Our target is the DUF2247 family protein from Clostridium.

Target sequence: MLLRINELEDAKIKYDWKTLYVALYLDFIDISVLSDYSVKEMSNKLYVDNEFITELAWGGCEFLKEELLAKMPIELGFEEIEKNSIHWNYELRKLRYCMLRFARNTISNNKELLSKVSEIYADVGYPVEMEEFIPYMPPKDGYDPTKYSIEENNLHMIMLLDKFLEEEKKVIAKLTS

Starting binder sequence: MMTIKEALDYVEEHKGLFYDPVAEEILDELREKYGESDEEIEVDEKDPRYVFASLISLLRKER

Predicted structure:
Amino acid sequence: MLLRINELEDAKIKYDWKTLYVALYLDFIDISVLSDYSVKEMSNKLYVDNEFITELAWGGCEFLKEELLAKMPIELGFEEIEKNSIHWNYELRKLRYCMLRFARNTISNNKELLSKVSEIYADVGYPVEMEEFIPYMPPKDGYDPTKYSIEENNLHMIMLLDKFLEEEKKVIAKLTS
Amino acid sequence: MMTIKEALDYVEEHKGLFYDPVAEEILDELREKYGESDEEIEVDEKDPRYVFASLISLLRKER
């Protein structure tokens, strides 16, 4: 699933170049999102003294993914984010929220929504905390799916997804304050 | 306890419970990476979904 700049903005969470670094690394964004963000940065500042940001704003077709990942920490002045580090997992948590929120808000068919959520689950590395609302994973807390219709089970999983999203936003807000 | 090979065979035999293209892709990845492994995994319950969850833990931890 690819996020665009609008999906990141609509999530109403704080994100920055470090979030975009992790997103690009994991193929959650296209290079064009870096260009869009660069344009935003230039529009919000009286003076931008960064040639890399200016070059991104004009278009990303000159850069390869590996080249961008190598340049971003140096040119944007942040410490390289090691895969599976605390900071990596923090940025991944934001991206996971954005993807799940976007799917929840745009897919009205319950079966299609849960299928997309299952794709996101795999894409973000099979986090244990998502298992309870993934159709092919075991239920938790004594829930017995054989006692309910398919539609009732789907609604239960979507209820768990909604609860997860509500709690995730609170956690992310604390981490950014 | 099951070997990874036994667990993959067991889940494959019950894949009718998992008609989901994402789950099938995951099974293919597990077979490719671990299909000839004699290692054992802990299985608390013989429900195919619990066995599959134990197998997914291998992908959760990078090797």
């Amino acid at each position: 699933m690819l996020l665009r700049i609008n999906e990141l903005e609509d999530a109403k969470i704080k994100y920055d170049w470090k979030t975009l670094y992790v997103a690009l690394y994991l193929d959650f964004i296209d290079i064009s999102v870096l260009s869009d963000y660069s344009v935003k940065e230039m529009s919000n500042k009286l003076y931008v003294d960064n040639e890399f940001i200016t070059e991104l704003a004009w278009g990303g077709c000159e850069f390869l993914k590996e080249e961008l990942l190598a340049k971003m920490p140096i040119e944007l002045g942040f410490e390289e984010i090691e895969k599976n580090s605390i900071h990596w997992n923090y940025e991944l948590r934001k991206l996971r929220y954005c993807m799940l929120r976007f799917a929840r808000n745009t897919i009205s068919n319950n079966k299609e929504l849960l299928s997309k959520v299952s794709e996101i689950y795999a894409d973000v590395g099979y986090p244990v905390e998502m298992e309870e609302f993934i159709p092919y994973m075991p239920p938790k807390d004594g829930y017995d799916p054989t006692k309910y219709s398919i539609e009732e089970n789907n609604l239960h999983m979507i209820m768990l997804l909604d609860k997860f999203l509500e709690e995730e936003k609170k956690v992310i807000a604390k981490l950014t304050s | 306890m099951m070997t990874i090979k036994e667990a993959l065979d067991y889940v494959e035999e019950h894949k009718g419970l998992f008609y989901d293209p994402v789950a099938e892709e995951i099974l293919d990845e597990l077979r490719e990476k671990y299909g000839e492994s004699d290692e054992e995994i802990e299985v608390d319950e013989k429900d195919p979904r619990y066995v599959f969850a134990s197998l997914i833990s291998l992908l959760r931890k990078e090797r």

Every structure here is a computer prediction, and every effect on binding is a model's in silico judgement of the interface, not a laboratory measurement.

## Trial 1: Glu29 and Arg60

We begin with two changes to the starting binder, our first reference: serine in place of Glu29, on helix 2, and phenylalanine in place of Arg60, on helix 3. Glu29 only grazes target Tyr126. Arg60 does more: it hydrogen-bonds to the backbone of Tyr126, touches Val128 and forms a salt bridge with Glu131. Predicted affinity falls, so the starting design remains the reference. The model settles on no reliable placement for this variant, so its new contacts can't be read. One likely factor is charge: phenylalanine can't pair with Glu131. Still, the two changes are not separated.

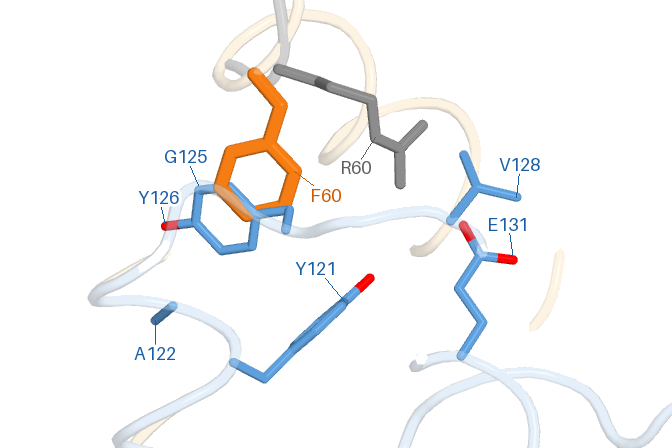
Phenylalanine (orange) in place of binder Arg60 (gray), laid onto the earlier design's pose, with target residues including Tyr126, Val128 and Glu131 in blue. The close-ups each come from a single predicted structure, whose polar contacts are dashed; the discussion ignores those that don't recur across predictions.

## Trial 2: Ala53

Next comes aspartate in place of Ala53. This small helix 3 residue sits against target Met137 and Pro138. The change is predicted to be severely damaging, and the reference stays put. Again the pose is too uncertain to show what Asp53 touches. The probable trouble is a negative charge placed where the target offers mostly nonpolar surface.

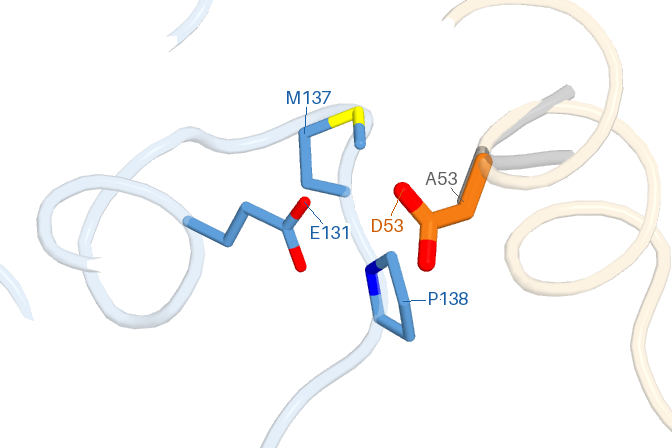
Aspartate in place of binder Ala53, shown with target Glu131, Met137 and Pro138.

## Trial 3: Val22 and Arg49

Two changes again: glutamine in place of Val22, on helix 2, and phenylalanine in place of Arg49, on helix 3. Val22 touches target Ser118, Glu119 and Tyr136, while Arg49 lies against Tyr136, Met137 and Pro138. This variant comes out ahead in the prediction and becomes the reference. Gln22 now hydrogen-bonds to Ser115 and to the backbones of Ser115 and Glu119. Phe49 keeps Tyr136 and Pro138, and the backbone of binder Arg63 gains a hydrogen bond to Lys83. A polar side chain beside serines and an aromatic one beside Tyr136 both look like sensible matches, though the pair shares the credit.

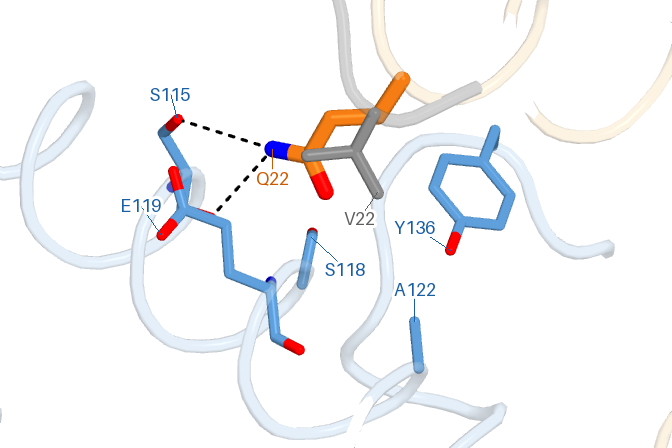
Glutamine in place of binder Val22, shown with target Ser115, Ser118, Glu119, Ala122 and Tyr136.

## Trial 4: Ala53 to serine

We return to helix 3, with serine in place of Ala53, which still touches target Met137 and Pro138. The variant scores below the reference, which is kept. Ser53 holds on to Pro138 but loses Met137. That lost nonpolar contact may account for the predicted drop.

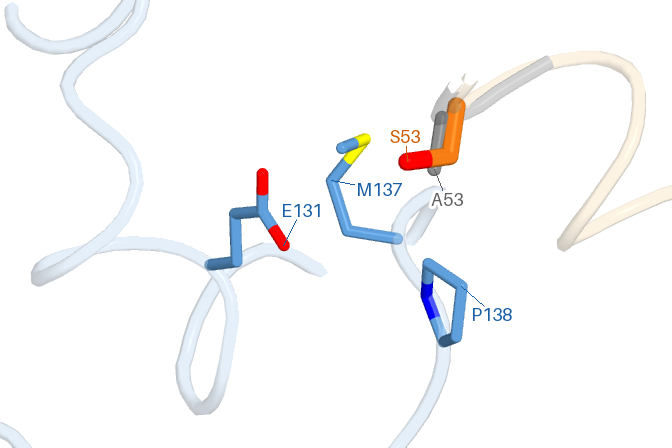
Serine in place of binder Ala53, shown with target Glu131, Met137 and Pro138.

## Trial 5: Ile26 and Arg63

Here we have valine in place of Ile26, on helix 2, and glutamine in place of Arg63, at the binder's end. Ile26 rests on target Tyr136. Arg63 touches Gly125, and its backbone hydrogen-bonds to Lys83. Predicted affinity rises, and this variant is the new reference. Val26 now meets Tyr126, and the backbone of Gln63 bonds to Asn84 instead. Elsewhere, Tyr19 reaches Ile150 and Asp20 gains Pro135 and a hydrogen bond to Ser118, while Gln22 loses its hydrogen bonds. The gain may come from this reshuffling, but neither change can be credited alone.

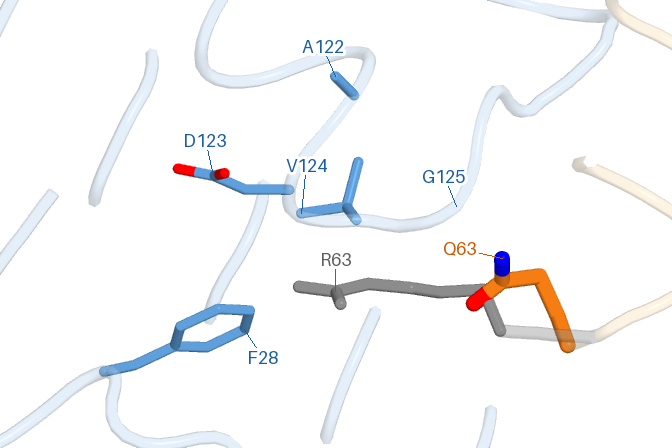
Glutamine in place of binder Arg63, shown with target residues including Ala122, Val124 and Gly125.

## Trial 6: Asp20

Now proline in place of Asp20, in the loop before helix 2. Asp20 hydrogen-bonds to target Ser118 and touches Pro135 and Tyr136. The model expects this to hurt badly, so the reference is unchanged. Pro20 makes no lasting contact with the target. Tyr19 trades Ile150 for Pro135, and Gln22 picks up a hydrogen bond to Ser115, which evidently doesn't compensate. The simplest inference is that proline's side chain cannot replace aspartate's hydrogen bond.

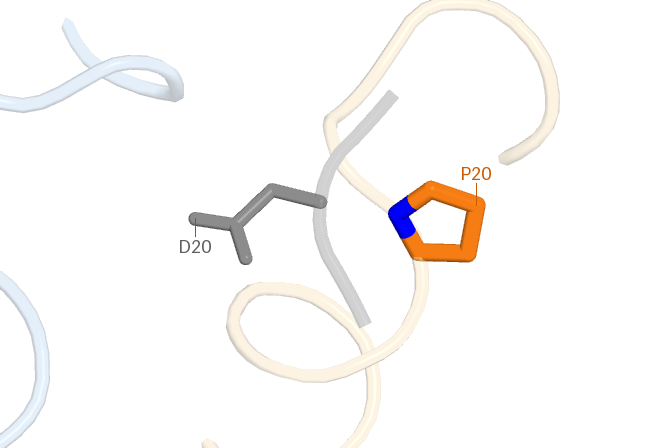
Proline in place of binder Asp20, with the old binder laid onto the new pose and no target residue close enough to draw.

## Trial 7: Ala53 to serine, again

The same change as in trial 4, serine in place of Ala53, is now made on a reference carrying Val26 and Gln63. Ala53 again touches target Met137 and Pro138. This time the variant scores above the reference and replaces it. Ser53 keeps both contacts, whereas earlier it lost Met137. So the background seems to matter: a small, mildly polar residue may do well here if it still reaches both neighbors.

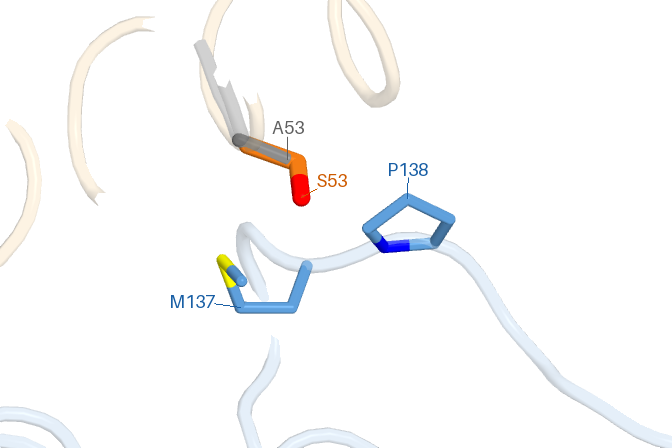
Serine in place of binder Ala53, shown with target Met137 and Pro138.

## Trial 8: Glu29 and Tyr50

This variant has proline in place of Glu29, on helix 2, and phenylalanine in place of Tyr50, on helix 3. Glu29 now hydrogen-bonds to target Tyr126, and Tyr50 lies on Pro138. Together the changes land far below the reference in the prediction, and it is retained. No trustworthy pose emerges, so the new contacts are unknown. Proline tends to disturb helices, which makes it a suspect, but the pair was not split.

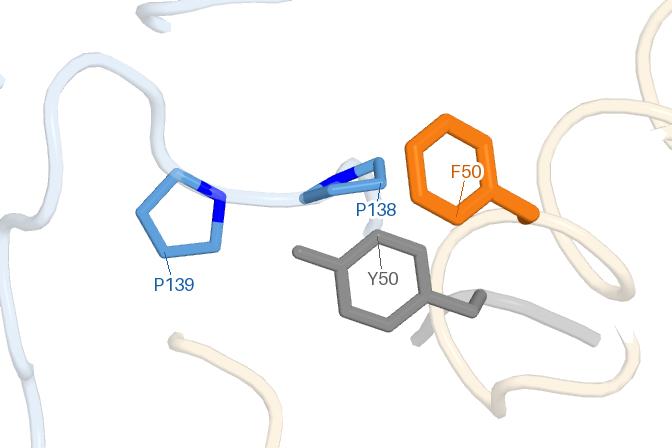
Phenylalanine in place of binder Tyr50, shown with target Pro138 and Pro139.

## Trial 9: Phe52

On helix 3, we try methionine in place of Phe52, which sits against target Tyr136. The change is predicted to be advantageous, and the variant becomes the reference. Met52 keeps Tyr136, while Ile56 adds a contact with Met137. Methionine is nonpolar too, so the character of the contact survives; that extra touch from Ile56 may explain some of the gain.

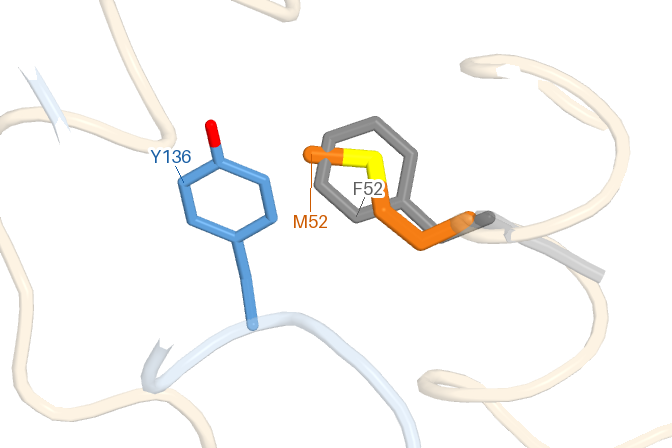
Methionine in place of binder Phe52, shown with target Tyr136.

## Trial 10: Glu45

We move away from the interface, to proline in place of Glu45. This loop residue has no lasting contact with the target. The change is predicted to be tolerated, with essentially no difference in score, and the reference carries on as before. Pro45 doesn't touch the target either, which fits the flat result.

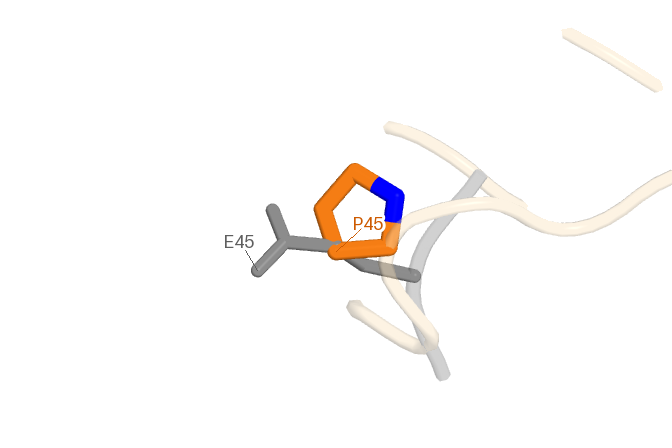
Proline in place of binder Glu45, with no target residue close enough to draw.

## Trial 11: Ser53 to threonine

Back at position 53, the change is threonine in place of Ser53, which touches target Met137 and Pro138. The variant comes out behind in the prediction, and serine stays in the reference. Thr53 keeps Met137 but gives up Pro138. Its added bulk may be too much for this spot.

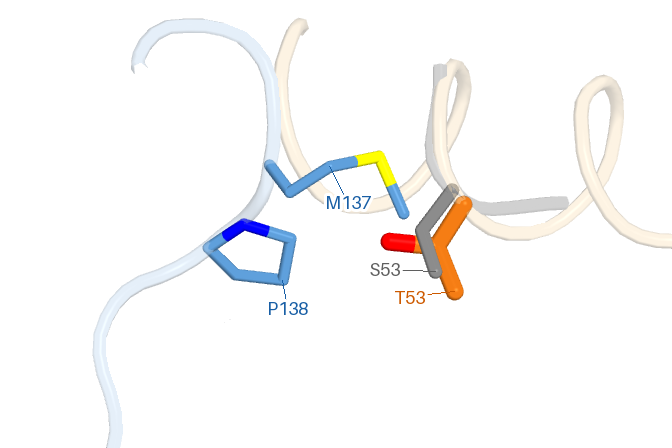
Threonine in place of binder Ser53, shown with target Met137 and Pro138.

## Trial 12: Pro21

At the start of helix 2, we put alanine in place of Pro21, which makes only a slight contact with target Ser115. Predicted affinity falls, so the reference is not replaced. Ala21 loses even that slight contact. So little was there to lose that contacts hardly explain the result; proline's stiffness may help hold this stretch in shape.

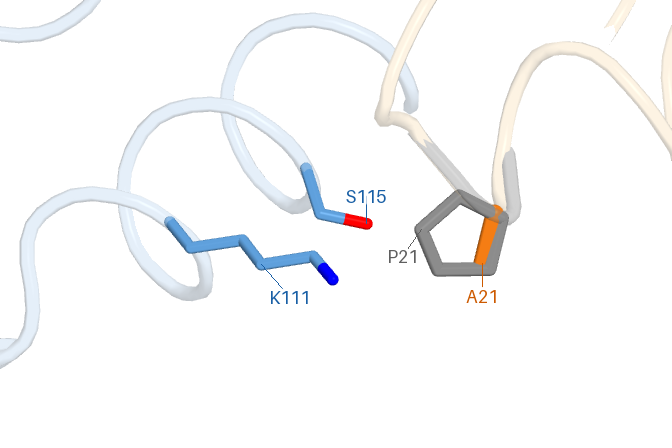
Alanine in place of binder Pro21, shown with target Lys111 and Ser115.

## Trial 13: Pro21 and Phe49

The next variant repeats alanine in place of Pro21 and adds tyrosine in place of Phe49. Pro21 has its faint contact with target Ser115; Phe49, on helix 3, covers Tyr136, Met137 and Pro138. The pair scores below the reference, which holds. Tyr49 keeps all three contacts and adds Pro139 and Pro145, though Ser53 loses Met137. Extra contacts don't rescue the variant, and the loss of Pro21, already unfavorable alone, may be the reason.

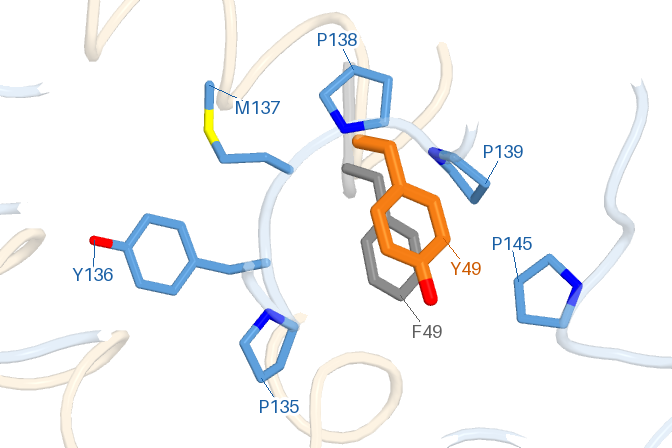
Tyrosine in place of binder Phe49, shown with target residues including Tyr136, Met137, Pro138 and Pro145.

## Trial 14: Phe49 to leucine

Now leucine in place of Phe49, at the same helix 3 position against target Tyr136, Met137 and Pro138. The predicted loss is large, and the reference keeps its phenylalanine. Leu49 still touches all three residues, and the only listed loss is Ser53's contact with Met137. The contacts alone don't explain so big a drop; the missing aromatic ring is the likely cause.

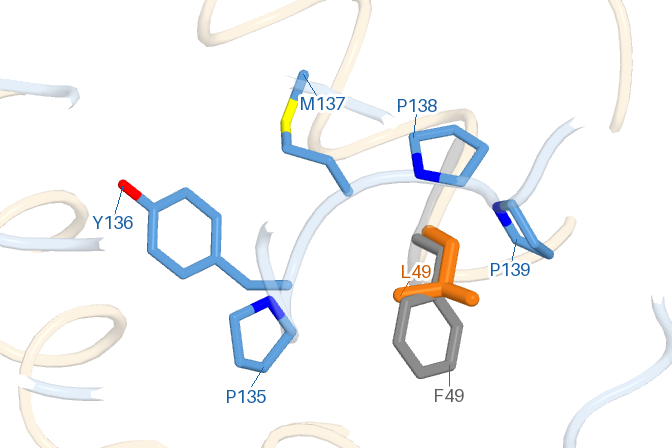
Leucine in place of binder Phe49, shown with target residues including Tyr136, Met137 and Pro138.

## Trial 15: Gln22

On helix 2, the change is threonine in place of Gln22, which touches target Ser118 and Glu119. It is expected to hurt a great deal, and the reference stands. Thr22 meets Ser115 and Ser118 but no longer Glu119, and Ser53 loses Met137. Threonine is polar too, so its shorter reach is the likelier problem.

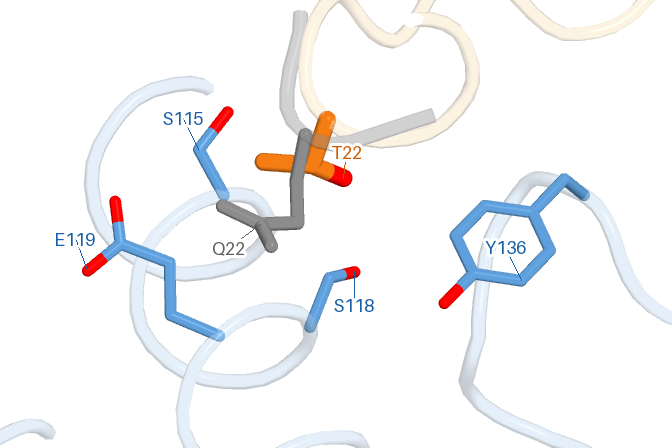
Threonine in place of binder Gln22, shown with target Ser115, Ser118, Glu119 and Tyr136.

## Trial 16: Met52 and Ile56

Two helix 3 changes come together: tyrosine in place of Met52 and glutamine in place of Ile56. Met52 touches target Tyr136, while Ile56 sits among Tyr126, Tyr136 and Met137. The variant falls far behind in the prediction and isn't adopted. Its pose is unreliable, so there are no new contacts to discuss. Polar glutamine probably suits Ile56's largely nonpolar surroundings poorly, but Tyr52 may share the blame.

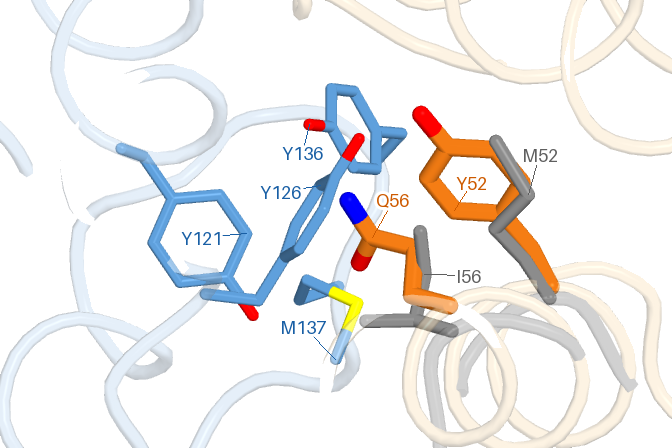
Tyrosine in place of binder Met52 and glutamine in place of Ile56, laid onto the earlier design's pose, with target Tyr121, Tyr126, Tyr136 and Met137.

## Trial 17: Phe18 and Met52

Here isoleucine stands in place of Phe18, on helix 1, and leucine in place of Met52, on helix 3. Both old residues touch target Tyr136. Predicted affinity falls steeply, and the reference is kept. Ile18 and Leu52 still reach Tyr136, but Asp20 loses its hydrogen bond to Ser118, Arg60 loses one to Tyr121, and Phe49 leaves Met137. Gln22 gains a hydrogen bond to Ser115. Losing an aromatic side chain beside Tyr136 may contribute, though the changes can't be told apart.

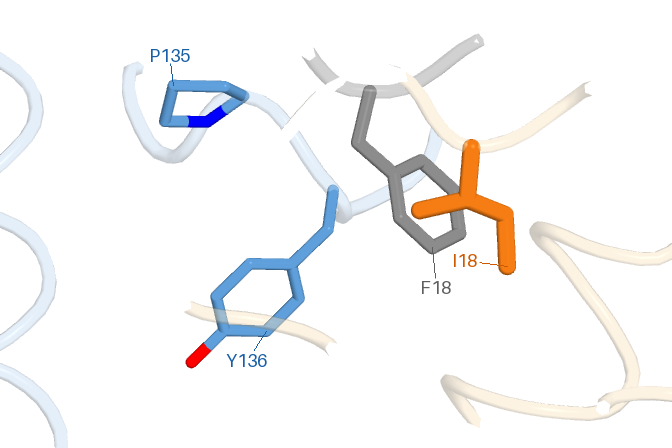
Isoleucine in place of binder Phe18, shown with target Pro135 and Tyr136.

## Trial 18: Met52 and Ser53

This variant pairs leucine in place of Met52 with glycine in place of Ser53. Met52 touches target Tyr136; Ser53 touches Met137 and Pro138. The combination is predicted to be strongly damaging, and the reference survives. Leu52 keeps Tyr136, but Gly53 hardly meets Met137, which Phe49 and Ile56 also lose. Glycine has no side chain to fill the space, a plausible part of the problem.

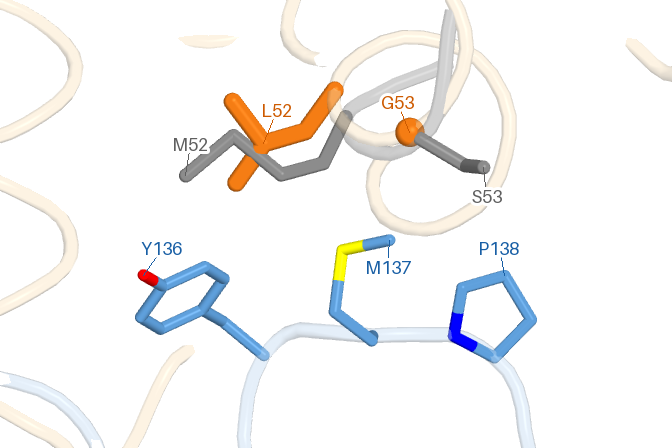
Leucine in place of binder Met52 and glycine in place of Ser53, shown with target Tyr136, Met137 and Pro138.

## Trial 19: Phe49 to tyrosine

Finally, tyrosine in place of Phe49 is tried alone, against target Tyr136, Met137 and Pro138. It scores level with the reference, which is therefore left as it is. Tyr49 keeps those contacts and adds Pro139 and Pro145, while Ser53 loses Met137. Both residues are aromatic, which probably explains why the swap is tolerated.

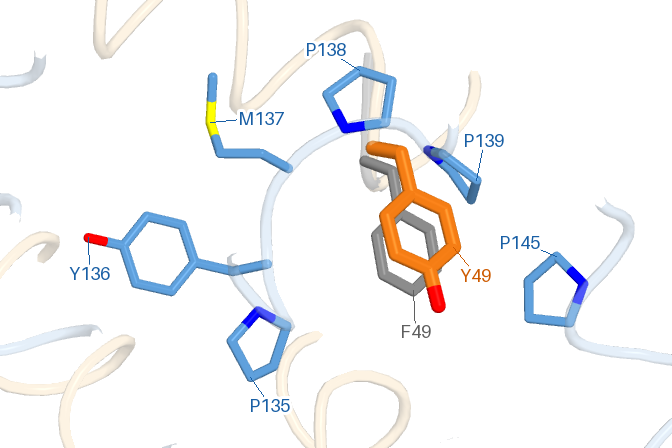
Tyrosine in place of binder Phe49, shown with target residues including Tyr136, Met137, Pro138 and Pro145.

## The overall best

The best design is the variant from trial 9, predicted to be far ahead of the start. It carries Gln22, Val26, Phe49, Met52, Ser53 and Gln63.

Final binder sequence: MMTIKEALDYVEEHKGLFYDPQAEEVLDELREKYGESDEEIEVDEKDPFYVMSSLISLLRKEQ

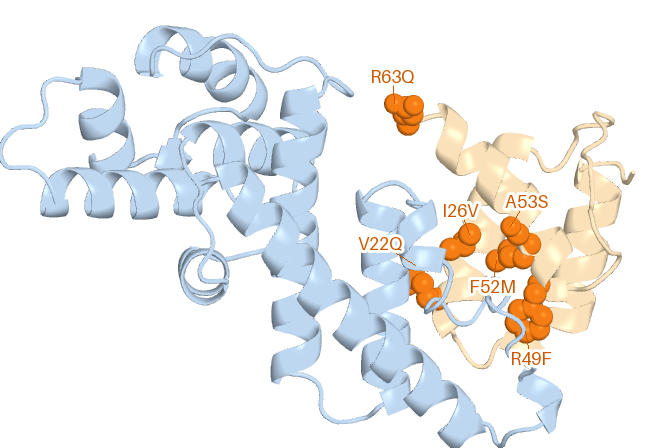
The whole final complex, with the target pale blue, the binder pale orange and the side chains that differ from the start as orange spheres.

## What this target wants

The predictions favor a mostly nonpolar helix 3 against target Tyr136, Met137 and Pro138. Position 49 wants an aromatic residue: phenylalanine and tyrosine score alike, and leucine is much worse. Position 53 wants something small, but not too small or charged. Serine helps in one background and hurts in another, threonine is worse, aspartate is far worse, and glycine fails in a pair. Methionine is favored at 52; leucine and tyrosine appear there only in losing pairs, so their own effects stay open.

On the other side, the predictions favor glutamine at 22, near Ser115, Ser118 and Glu119, and aspartate at 20, where proline costs a hydrogen bond. Pro21 is worth keeping despite its scant contact. Val26 arrives in a winning pair, so its own share is unknown.

Keeping Phe18, Ile56 and Arg60 looks prudent, the last for its salt bridge with Glu131, but each was changed only alongside another residue. The same doubt covers proline at 29. Away from the interface, position 45 seems free to vary.